Interviewer: The target is a bacterial transporter, or possibly one domain of it: MSKEQPNNPLHGVTLEQVVVKLQEHYGWNGLAERIDINCFKSDPSVKSSLKFLRKTQWARDKVEHLYISTFEKRFPWK

The starting binder is a nanobody, numbered sequentially along its chain: EVKLVESGGGLVQPGGSLRLSCAASGFTFDFYAMGWYRQTPGKQRDLVADIGYNGDANYGDSVKGRFTISRDNTKNTVYLQMNSLKPEDTAVYYCARPSDDPDSDDFYWGQGTQVTVSS

Predicted structure:
């Protein structure tokens, strides 16, 4: 009996985990450079970012797309 | 079930062109990097080109300027345009997708398509 493999890199990843990993990777300044939303510029925090992103689908889409491109698994070049 | 099906291989003269296709199903195609490998008998599969989520591409040194990888997310298909083909490009070409396991070097593979460059 085989286990079903995940076939979506967001599978099992909460929006909070997305924001935390992006902030750890880029920092708030780096996030603000990549996605122009005020919650990354003015008094940024994970909590305030989540509040905004849960209400704002276009911003959430941009954040999730950035997460996918940042942490996507690529091929091992020599 | 992840499925990758290559097509477009064949026999071509040196200097000729071929376009390979890889039809993908069983996963959210848009979200994954895709790659082309090639293999000659008795040798390891060599990475030829890859293309990322956002369309950025990398190429092996021996194919840069001659091959172009592209993707069409509306058709769940990745392509390899091969121009100025040389006899050393003769190989079985495989489409690949990385596994989801970040600690694994395993890939999903297609069945392969034969490319033969010969005068």
């Amino acid at each position: 009996m085989s286990k079903e493999q995940p076939n979506n890199p967001l599978h099992g990843v909460t929006l909070e985990q997305v924001v935390v990993k992006l902030q750890e990777h880029y920092g708030w300044n780096g996030l603000a450079e990549r996605i122009d939303i005020n919650c990354f510029k003015s008094d940024p925090s994970v909590k305030s970012s989540l509040k905004f992103l849960r209400k704002t689908q276009w911003a959430r889409d941009k954040v999730e797309h950035l997460y996918i491109s940042t942490f996507e698994k690529r091929f091992p070049w020599k | 079930e992840v499925k990758l099906v290559e097509s477009g291989g064949g026999l071509v003269q040196p200097g000729g062109s071929l376009r390979l296709s890889c039809a993908a199903s069983g996963f959210t195609f848009d979200f994954y990097a895709m790659g082309w490998y090639r293999q000659t008998p008795g040798k390891q599969r060599d990475l030829v080109a890859d293309i990322g989520y956002n369309g950025d591409a990398n190429y092996g040194d021996s194919v840069k300027g001659r091959f172009t990888i592209s993707r069409d997310n509306t058709k769940n298909t990745v392509y390899l345009q091969m121009n100025s083909l040389k006899p050393e490009d003769t190989a079985v070409y495989y489409c690949a997708r990385p596994s989801d396991d970040p600690d694994s070097d395993d890939f999903y593979w297609g069945q392969g398509t034969q490319v033969t460059v010969s005068s």

All structures and binding effects discussed here are predicted, not measured.

The first round changes the binder's aspartate 30 to proline. What happens?

Designer: Asp30 sits in CDR1, the first binding loop, and has no stable contact with the target. The modelled interface is essentially unchanged. Proline makes no lasting contact either, which probably explains the tolerance. The starting design remains our reference, the best so far, on which the next change is made.

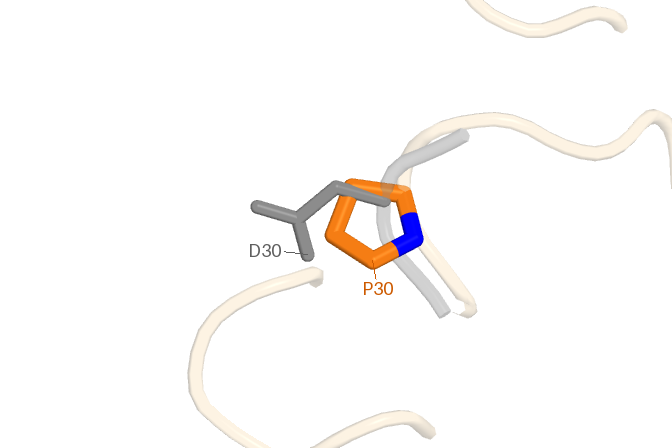
Aspartate 30 to proline, with the old side chain gray and the new one orange; target residues, blue in close-ups, are too distant to appear here. Here and below, any dashes link polar atoms that lie close in one sampled model; the text counts only contacts that most of the models share.

Interviewer: What about serine 99 to aspartate, in CDR3?

Designer: Ser99 only grazes the target's Lys73. With aspartate, the modelled interface improves. Asp99 forms a salt bridge with that lysine and hydrogen bonds to it through its own backbone. The likely gain is a negative charge placed beside a positive one that serine hardly engages. This becomes the reference.

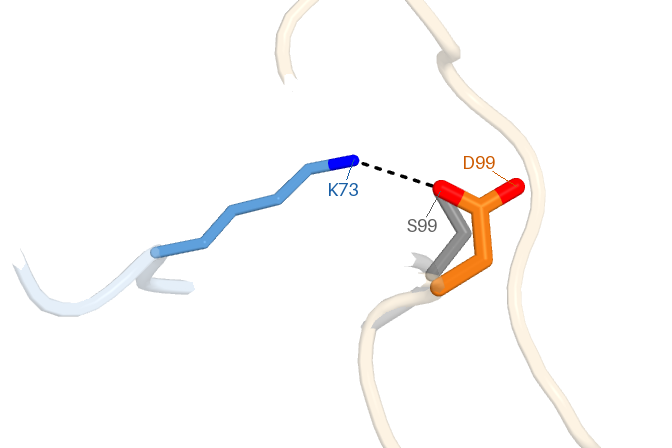
Serine 99 to aspartate, with the target's Lys73.

Interviewer: And aspartate 56 to lysine, in CDR2?

Designer: Asp56 makes a salt bridge and a backbone hydrogen bond with the target's Arg74, though it also lies near the like charge of the target's Glu72. The modelled interface deteriorates sharply. Lys56 scarcely reaches Arg74, and repulsion between these positive side chains probably outweighs any relief near Glu72. Asp56 stays.

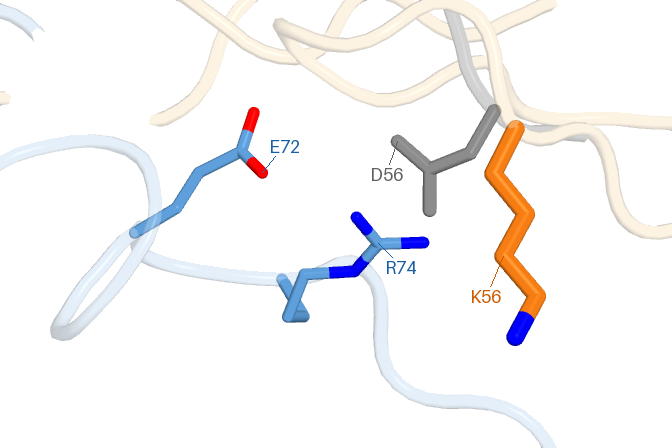
Aspartate 56 to lysine, with the target's Glu72 and Arg74.

Interviewer: In the same loop, how does asparagine 54 to phenylalanine fare?

Designer: Asn54 lightly brushes Ser69, on a target helix. There is a large deterioration in the modelled interface, and the binder can no longer be placed with confidence. A bulky ring may not fit against the helix, but there are no reliable contacts to confirm that. The change is dropped.

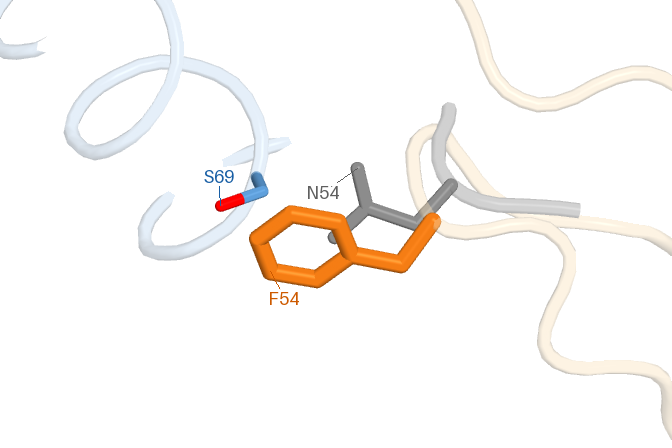
Asparagine 54 to phenylalanine, with the target's Ser69.

Interviewer: What comes of threonine 28 to lysine, in CDR1?

Designer: Thr28 hydrogen bonds to the backbone of the target's Asn7 through both its backbone and its side chain. The modelled interface holds about level. Lys28 keeps the backbone bond, loses the other and rests against the target's Asn8. Elsewhere, binder Phe31, Ala33 and Asp99 gain packing against target Leu10, Glu72 and Gln5, respectively. Gains and losses may cancel, and the reference keeps threonine.

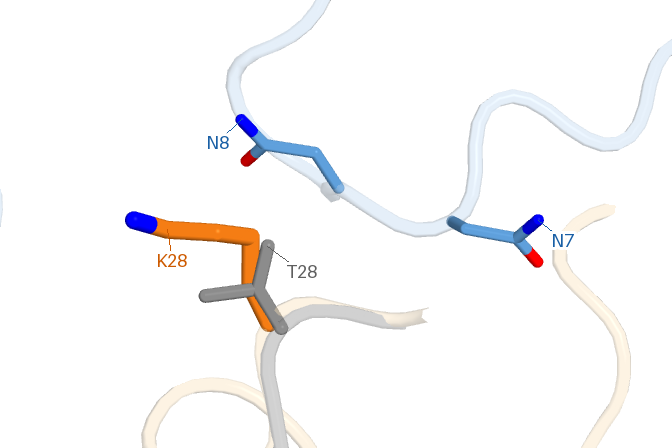
Threonine 28 to lysine, with the target's Asn7 and Asn8.

Interviewer: This round pairs tyrosine 32 to asparagine with aspartate 100 to asparagine. What do they do?

Designer: Both positions face the loop near the target's N terminus. Tyr32, in CDR1, lies against its Asn7, Asn8 and Pro9 and hydrogen bonds to the Asn8 backbone. Asp100, in CDR3, touches its Pro6 and bonds to the Asn7 backbone. The modelled interface deteriorates severely, leaving no dependable binding arrangement. Losing tyrosine's broad ring is a plausible cause, but the effects of the two changes cannot be separated. Neither is kept.

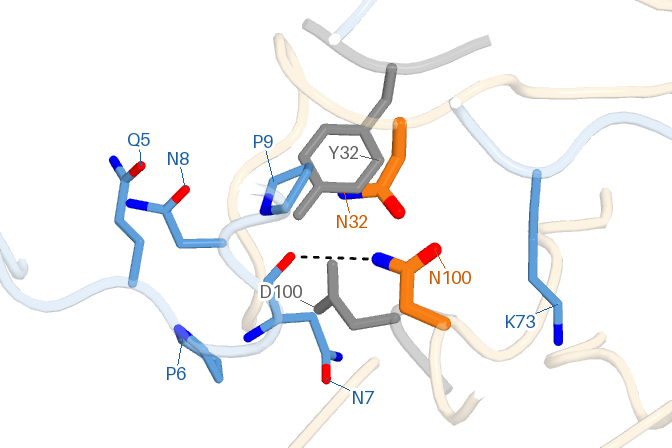
Tyrosine 32 to asparagine and aspartate 100 to asparagine, with the target's Gln5 through Pro9 and Lys73.

Interviewer: What about glycine 52 to glutamine?

Designer: Gly52, in CDR2, makes glancing contact with the target's Glu72 and Arg74. Here the modelled interface deteriorates greatly, and the binder's position becomes uncertain. Glycine has no side chain and allows unusual backbone angles, so glutamine might crowd the target or distort CDR2. Glycine stays.

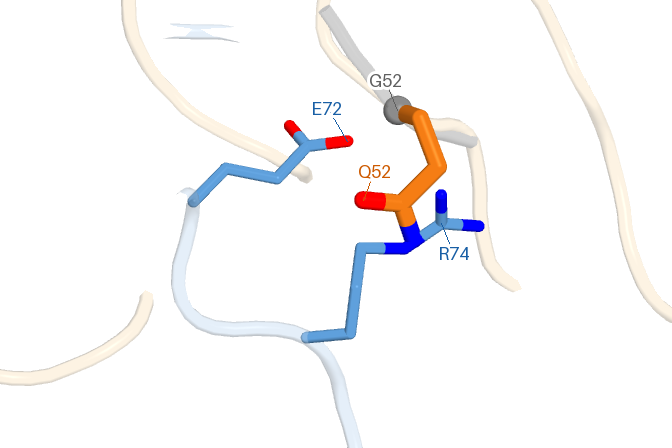
Glycine 52 to glutamine, with the variant laid onto the earlier design's pose beside the target's Glu72 and Arg74.

Interviewer: How about aspartate 56 to serine together with arginine 97 to threonine?

Designer: Asp56 has its salt bridge to the target's Arg74, while Arg97, in CDR3, hydrogen bonds to the target's Asn7. The modelled interface comes out much the same. Ser56 hydrogen bonds to Arg74 through side chain and backbone, and Thr97 just skims the target's Gln5 and Phe75. Binder Thr28 loses its backbone bond to Asn7, and binder Tyr32 its packing against target Asn8. Set beside the lysine result, this suggests that position 56 can do without a negative charge if it remains a suitable partner for Arg74. The reference stands.

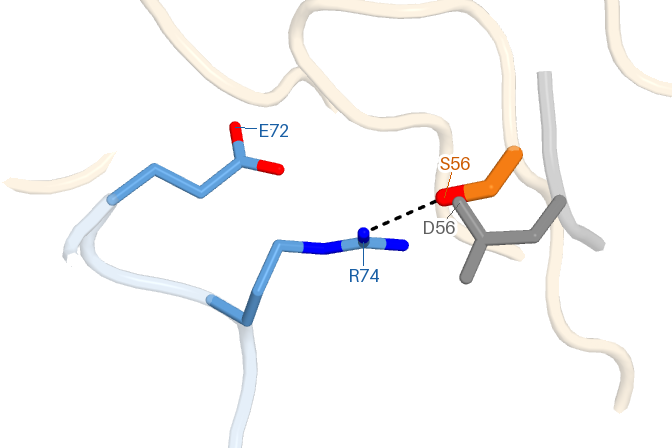
Aspartate 56 to serine, with the target's Glu72 and Arg74.

Interviewer: And asparagine 58 to aspartate with serine 104 to aspartate?

Designer: Asn58, in CDR2, leans on the target's Trp77, and the backbone of Ser104, in CDR3, hydrogen bonds to the target's Lys73. Together the changes improve the modelled interface. Both contacts survive, while Asp58 adds a salt bridge to target Arg74 and Asp104 one to Lys73. Binder Asp105 now meets target Pro76, although Asp99 gives up its backbone bond to Lys73. Better charge matching with this basic loop is the likely reason, though neither change can be credited alone. Both enter the reference.

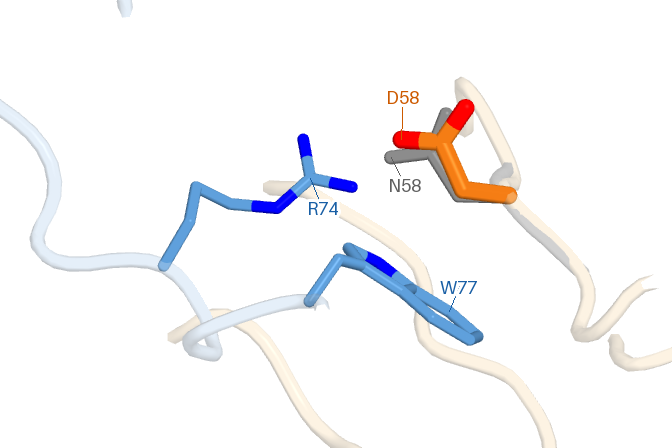
Asparagine 58 to aspartate, with the target's Arg74 and Trp77.

Interviewer: What does phenylalanine 107 to tyrosine do?

Designer: Phe107, in CDR3, nestles against the target's Phe75 and Pro76. The modelled interface shows no real difference. Tyrosine covers the same residues, though binder Asp105 slips off Pro76. The ring seems to do the work, with no evident benefit from a hydroxyl, so Phe107 remains.

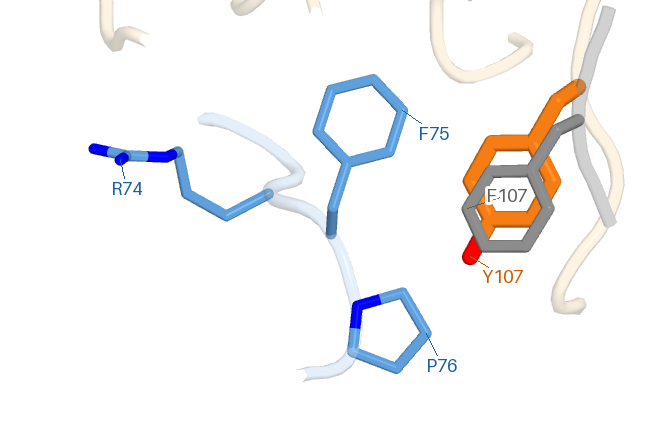
Phenylalanine 107 to tyrosine, with the target's Arg74, Phe75 and Pro76.

Interviewer: What follows from tyrosine 32 to arginine plus asparagine 54 to glutamine?

Designer: Tyr32 spans the target's Asn7 to Pro9, and Asn54 sits at the edge of the target's Ser69. The modelled interface deteriorates heavily, with no trustworthy placement of the binder. Flexible, charged arginine may be a poor substitute for the ring, or glutamine may be too long. Either idea fits the earlier rounds at these positions, but this pairing cannot distinguish them. Both changes are discarded.

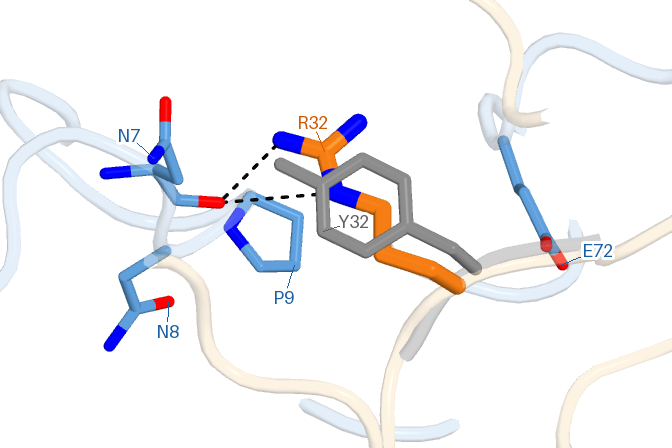
Tyrosine 32 to arginine, with the target's Asn7, Asn8, Pro9 and Glu72.

Interviewer: How does tyrosine 53 to serine turn out?

Designer: Tyr53, in CDR2, lies along the target helix at His65, Ile68 and Ser69. It hydrogen bonds to His65 and, through its backbone, to the target's Glu72. The modelled interface improves with serine. Ser53 keeps the backbone bond and adds a side-chain bond to Glu72. Other binder residues take over the helix: Asp30 hydrogen bonds to His65, Phe31 settles against it, and Asn54 presses on Ser69. Binder Thr28 loses its backbone bond to target Asn7, and binder Ala33 its packing against target Arg74. The smaller side chain apparently lets its neighbours approach the helix, and Ser53 joins the reference.

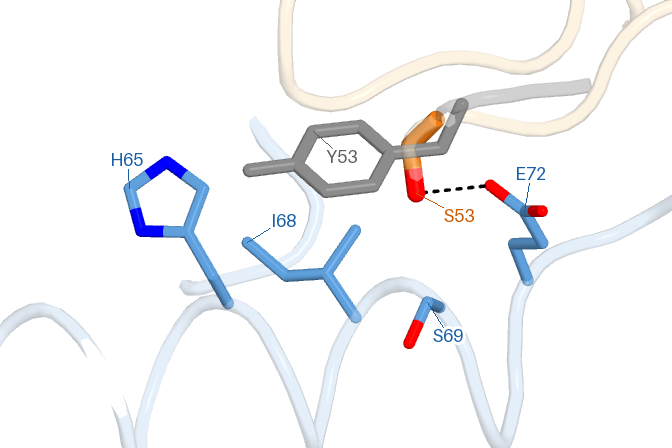
Tyrosine 53 to serine, with the target's His65, Ile68, Ser69 and Glu72.

Interviewer: What about aspartate 99 to serine, restoring the starting residue?

Designer: Asp99 now touches the target's Gln5 and forms a salt bridge with its Lys73. On reversal, the modelled interface deteriorates. Ser99 hardly meets Lys73, binder Asp104 loses its own bridge to that lysine, and binder Asp105 leaves target Pro76. So Asp99 seems useful even with another acid nearby, perhaps by helping to position CDR3. It is retained.

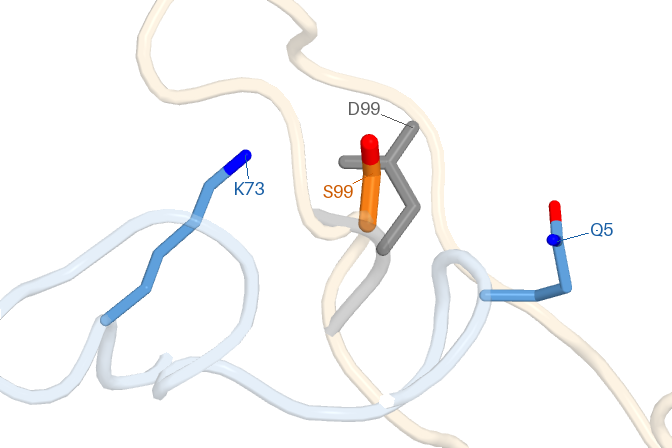
Aspartate 99 to serine, with the target's Gln5 and Lys73.

Interviewer: And methionine 34 to aspartate, in CDR1?

Designer: Met34 has only marginal contact with the target's Phe75. The modelled interface deteriorates steeply. Asp34 is just as marginal there, so direct contact does not explain it. However, binder Phe27, Asp30 and Phe31 lose contacts with target Asn7, His65 and Pro9, respectively. This position usually points into a nanobody's core, where a charge could unsettle CDR1. Methionine stays.

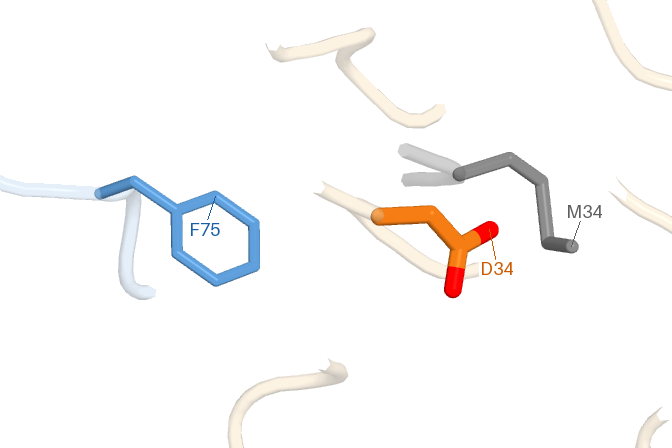
Methionine 34 to aspartate, with the target's Phe75.

Interviewer: In that same loop, what happens with phenylalanine 31 to threonine?

Designer: Phe31 reaches across the target, from Asn8, Pro9 and Leu10 in the loop to His65 and Ile68 in the helix. The result is a large deterioration of the modelled interface. Thr31 retains only Pro9 and Ile68, and binder Asp30 loses its bond to His65. Binder Thr28 regains hydrogen bonding to target Asn7, but that apparently cannot replace the ring's hydrophobic coverage. The reference keeps Phe31.

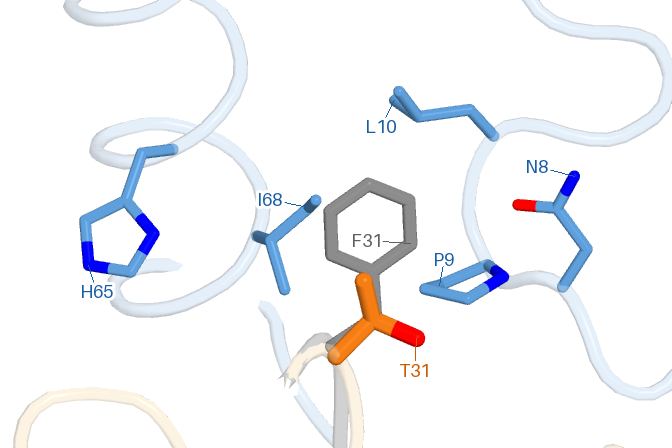
Phenylalanine 31 to threonine, with the target's Asn8, Pro9, Leu10, His65 and Ile68.

Interviewer: What is the effect of aspartate 100 to glycine with aspartate 104 to glycine?

Designer: Asp100 engages the target's Gln5, Pro6 and Asn7 through packing and hydrogen bonds, while Asp104 forms salt bridges with the target's Lys3 and Lys73. The modelled interface deteriorates by a wide margin. Gly100 has no persistent contact, and Gly104 keeps only the backbone bond to Lys73. Lost side-chain interactions and a floppier CDR3 could both contribute, and each change's share is unknown. Both aspartates remain.

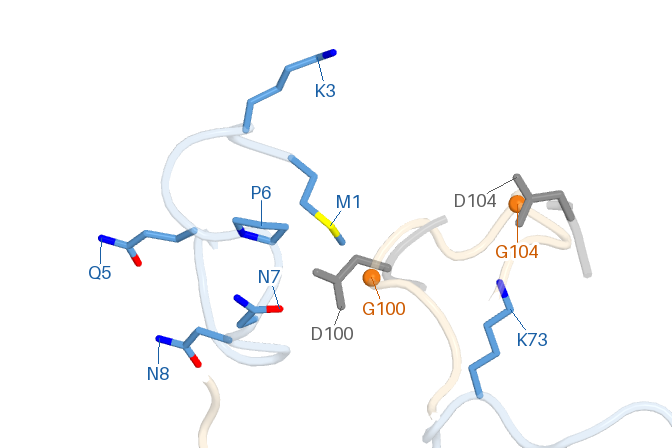
Aspartate 100 to glycine and aspartate 104 to glycine, with target residues including Lys3, Gln5, Pro6, Asn7 and Lys73.

Interviewer: And aspartate 50 to tyrosine, in CDR2?

Designer: Asp50 forms a salt bridge with the target's Arg74, sits against its Phe75 and Trp77, and hydrogen bonds to Trp77. With tyrosine, the modelled interface deteriorates strongly. Tyr50 still touches both rings but loses the polar interactions, although binder Asp58 picks up a bond to Trp77. Binder Ala96 also parts from Phe75. The missing charge and added bulk are the probable causes, so the change is not kept.

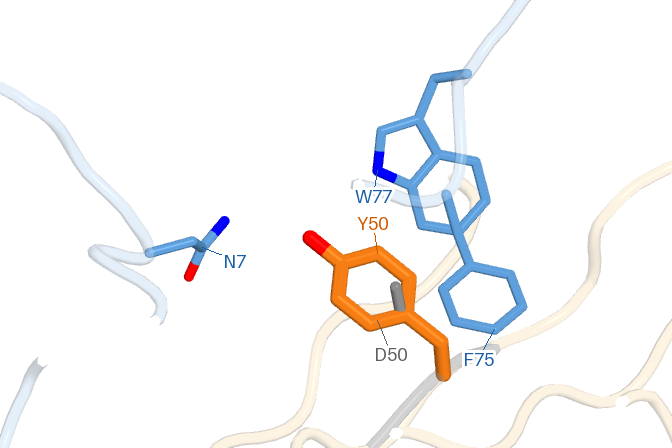
Aspartate 50 to tyrosine, with the old binder laid onto the new pose and the target's Asn7, Phe75 and Trp77 drawn.

Interviewer: Which design is best overall?

Designer: It combines tyrosine 53 to serine, asparagine 58 to aspartate, serine 99 to aspartate and serine 104 to aspartate. Its modelled interface is confidently predicted and greatly improved over the start. The sequence is: EVKLVESGGGLVQPGGSLRLSCAASGFTFDFYAMGWYRQTPGKQRDLVADIGSNGDADYGDSVKGRFTISRDNTKNTVYLQMNSLKPEDTAVYYCARPDDDPDDDDFYWGQGTQVTVSS

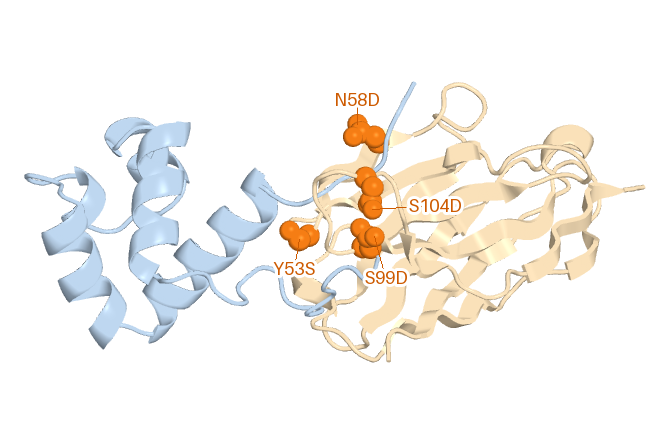
The whole final complex, with the target pale blue, the binder pale orange and side chains that differ from the start as orange spheres.

Interviewer: What does this target want from a binder?

Designer: The predictions favor acidic side chains facing its basic ones: binder Asp50 and Asp58 at target Arg74, and binder Asp99, Asp101 and Asp104 around target Lys73 and Lys3. They favor a broad ring at binder position 31, spanning the target's N-terminal loop and helix. Binder Tyr32 and Asp100 also hold that loop, though the evidence for each comes from paired changes. Binder Tyr37, Leu47, Ala96, Pro98 and Phe107 give the target's Phe75 a hydrophobic surround, with tyrosine about equally suitable at 107.

In CDR2, the predictions prefer compact residues: glycine at 52, serine at 53 and asparagine at 54. They disfavor extra bulk at 52 or 54, tyrosine at 50, a positive charge at 56 beside the target's Arg74, and an acid in place of the binder's probably buried Met34.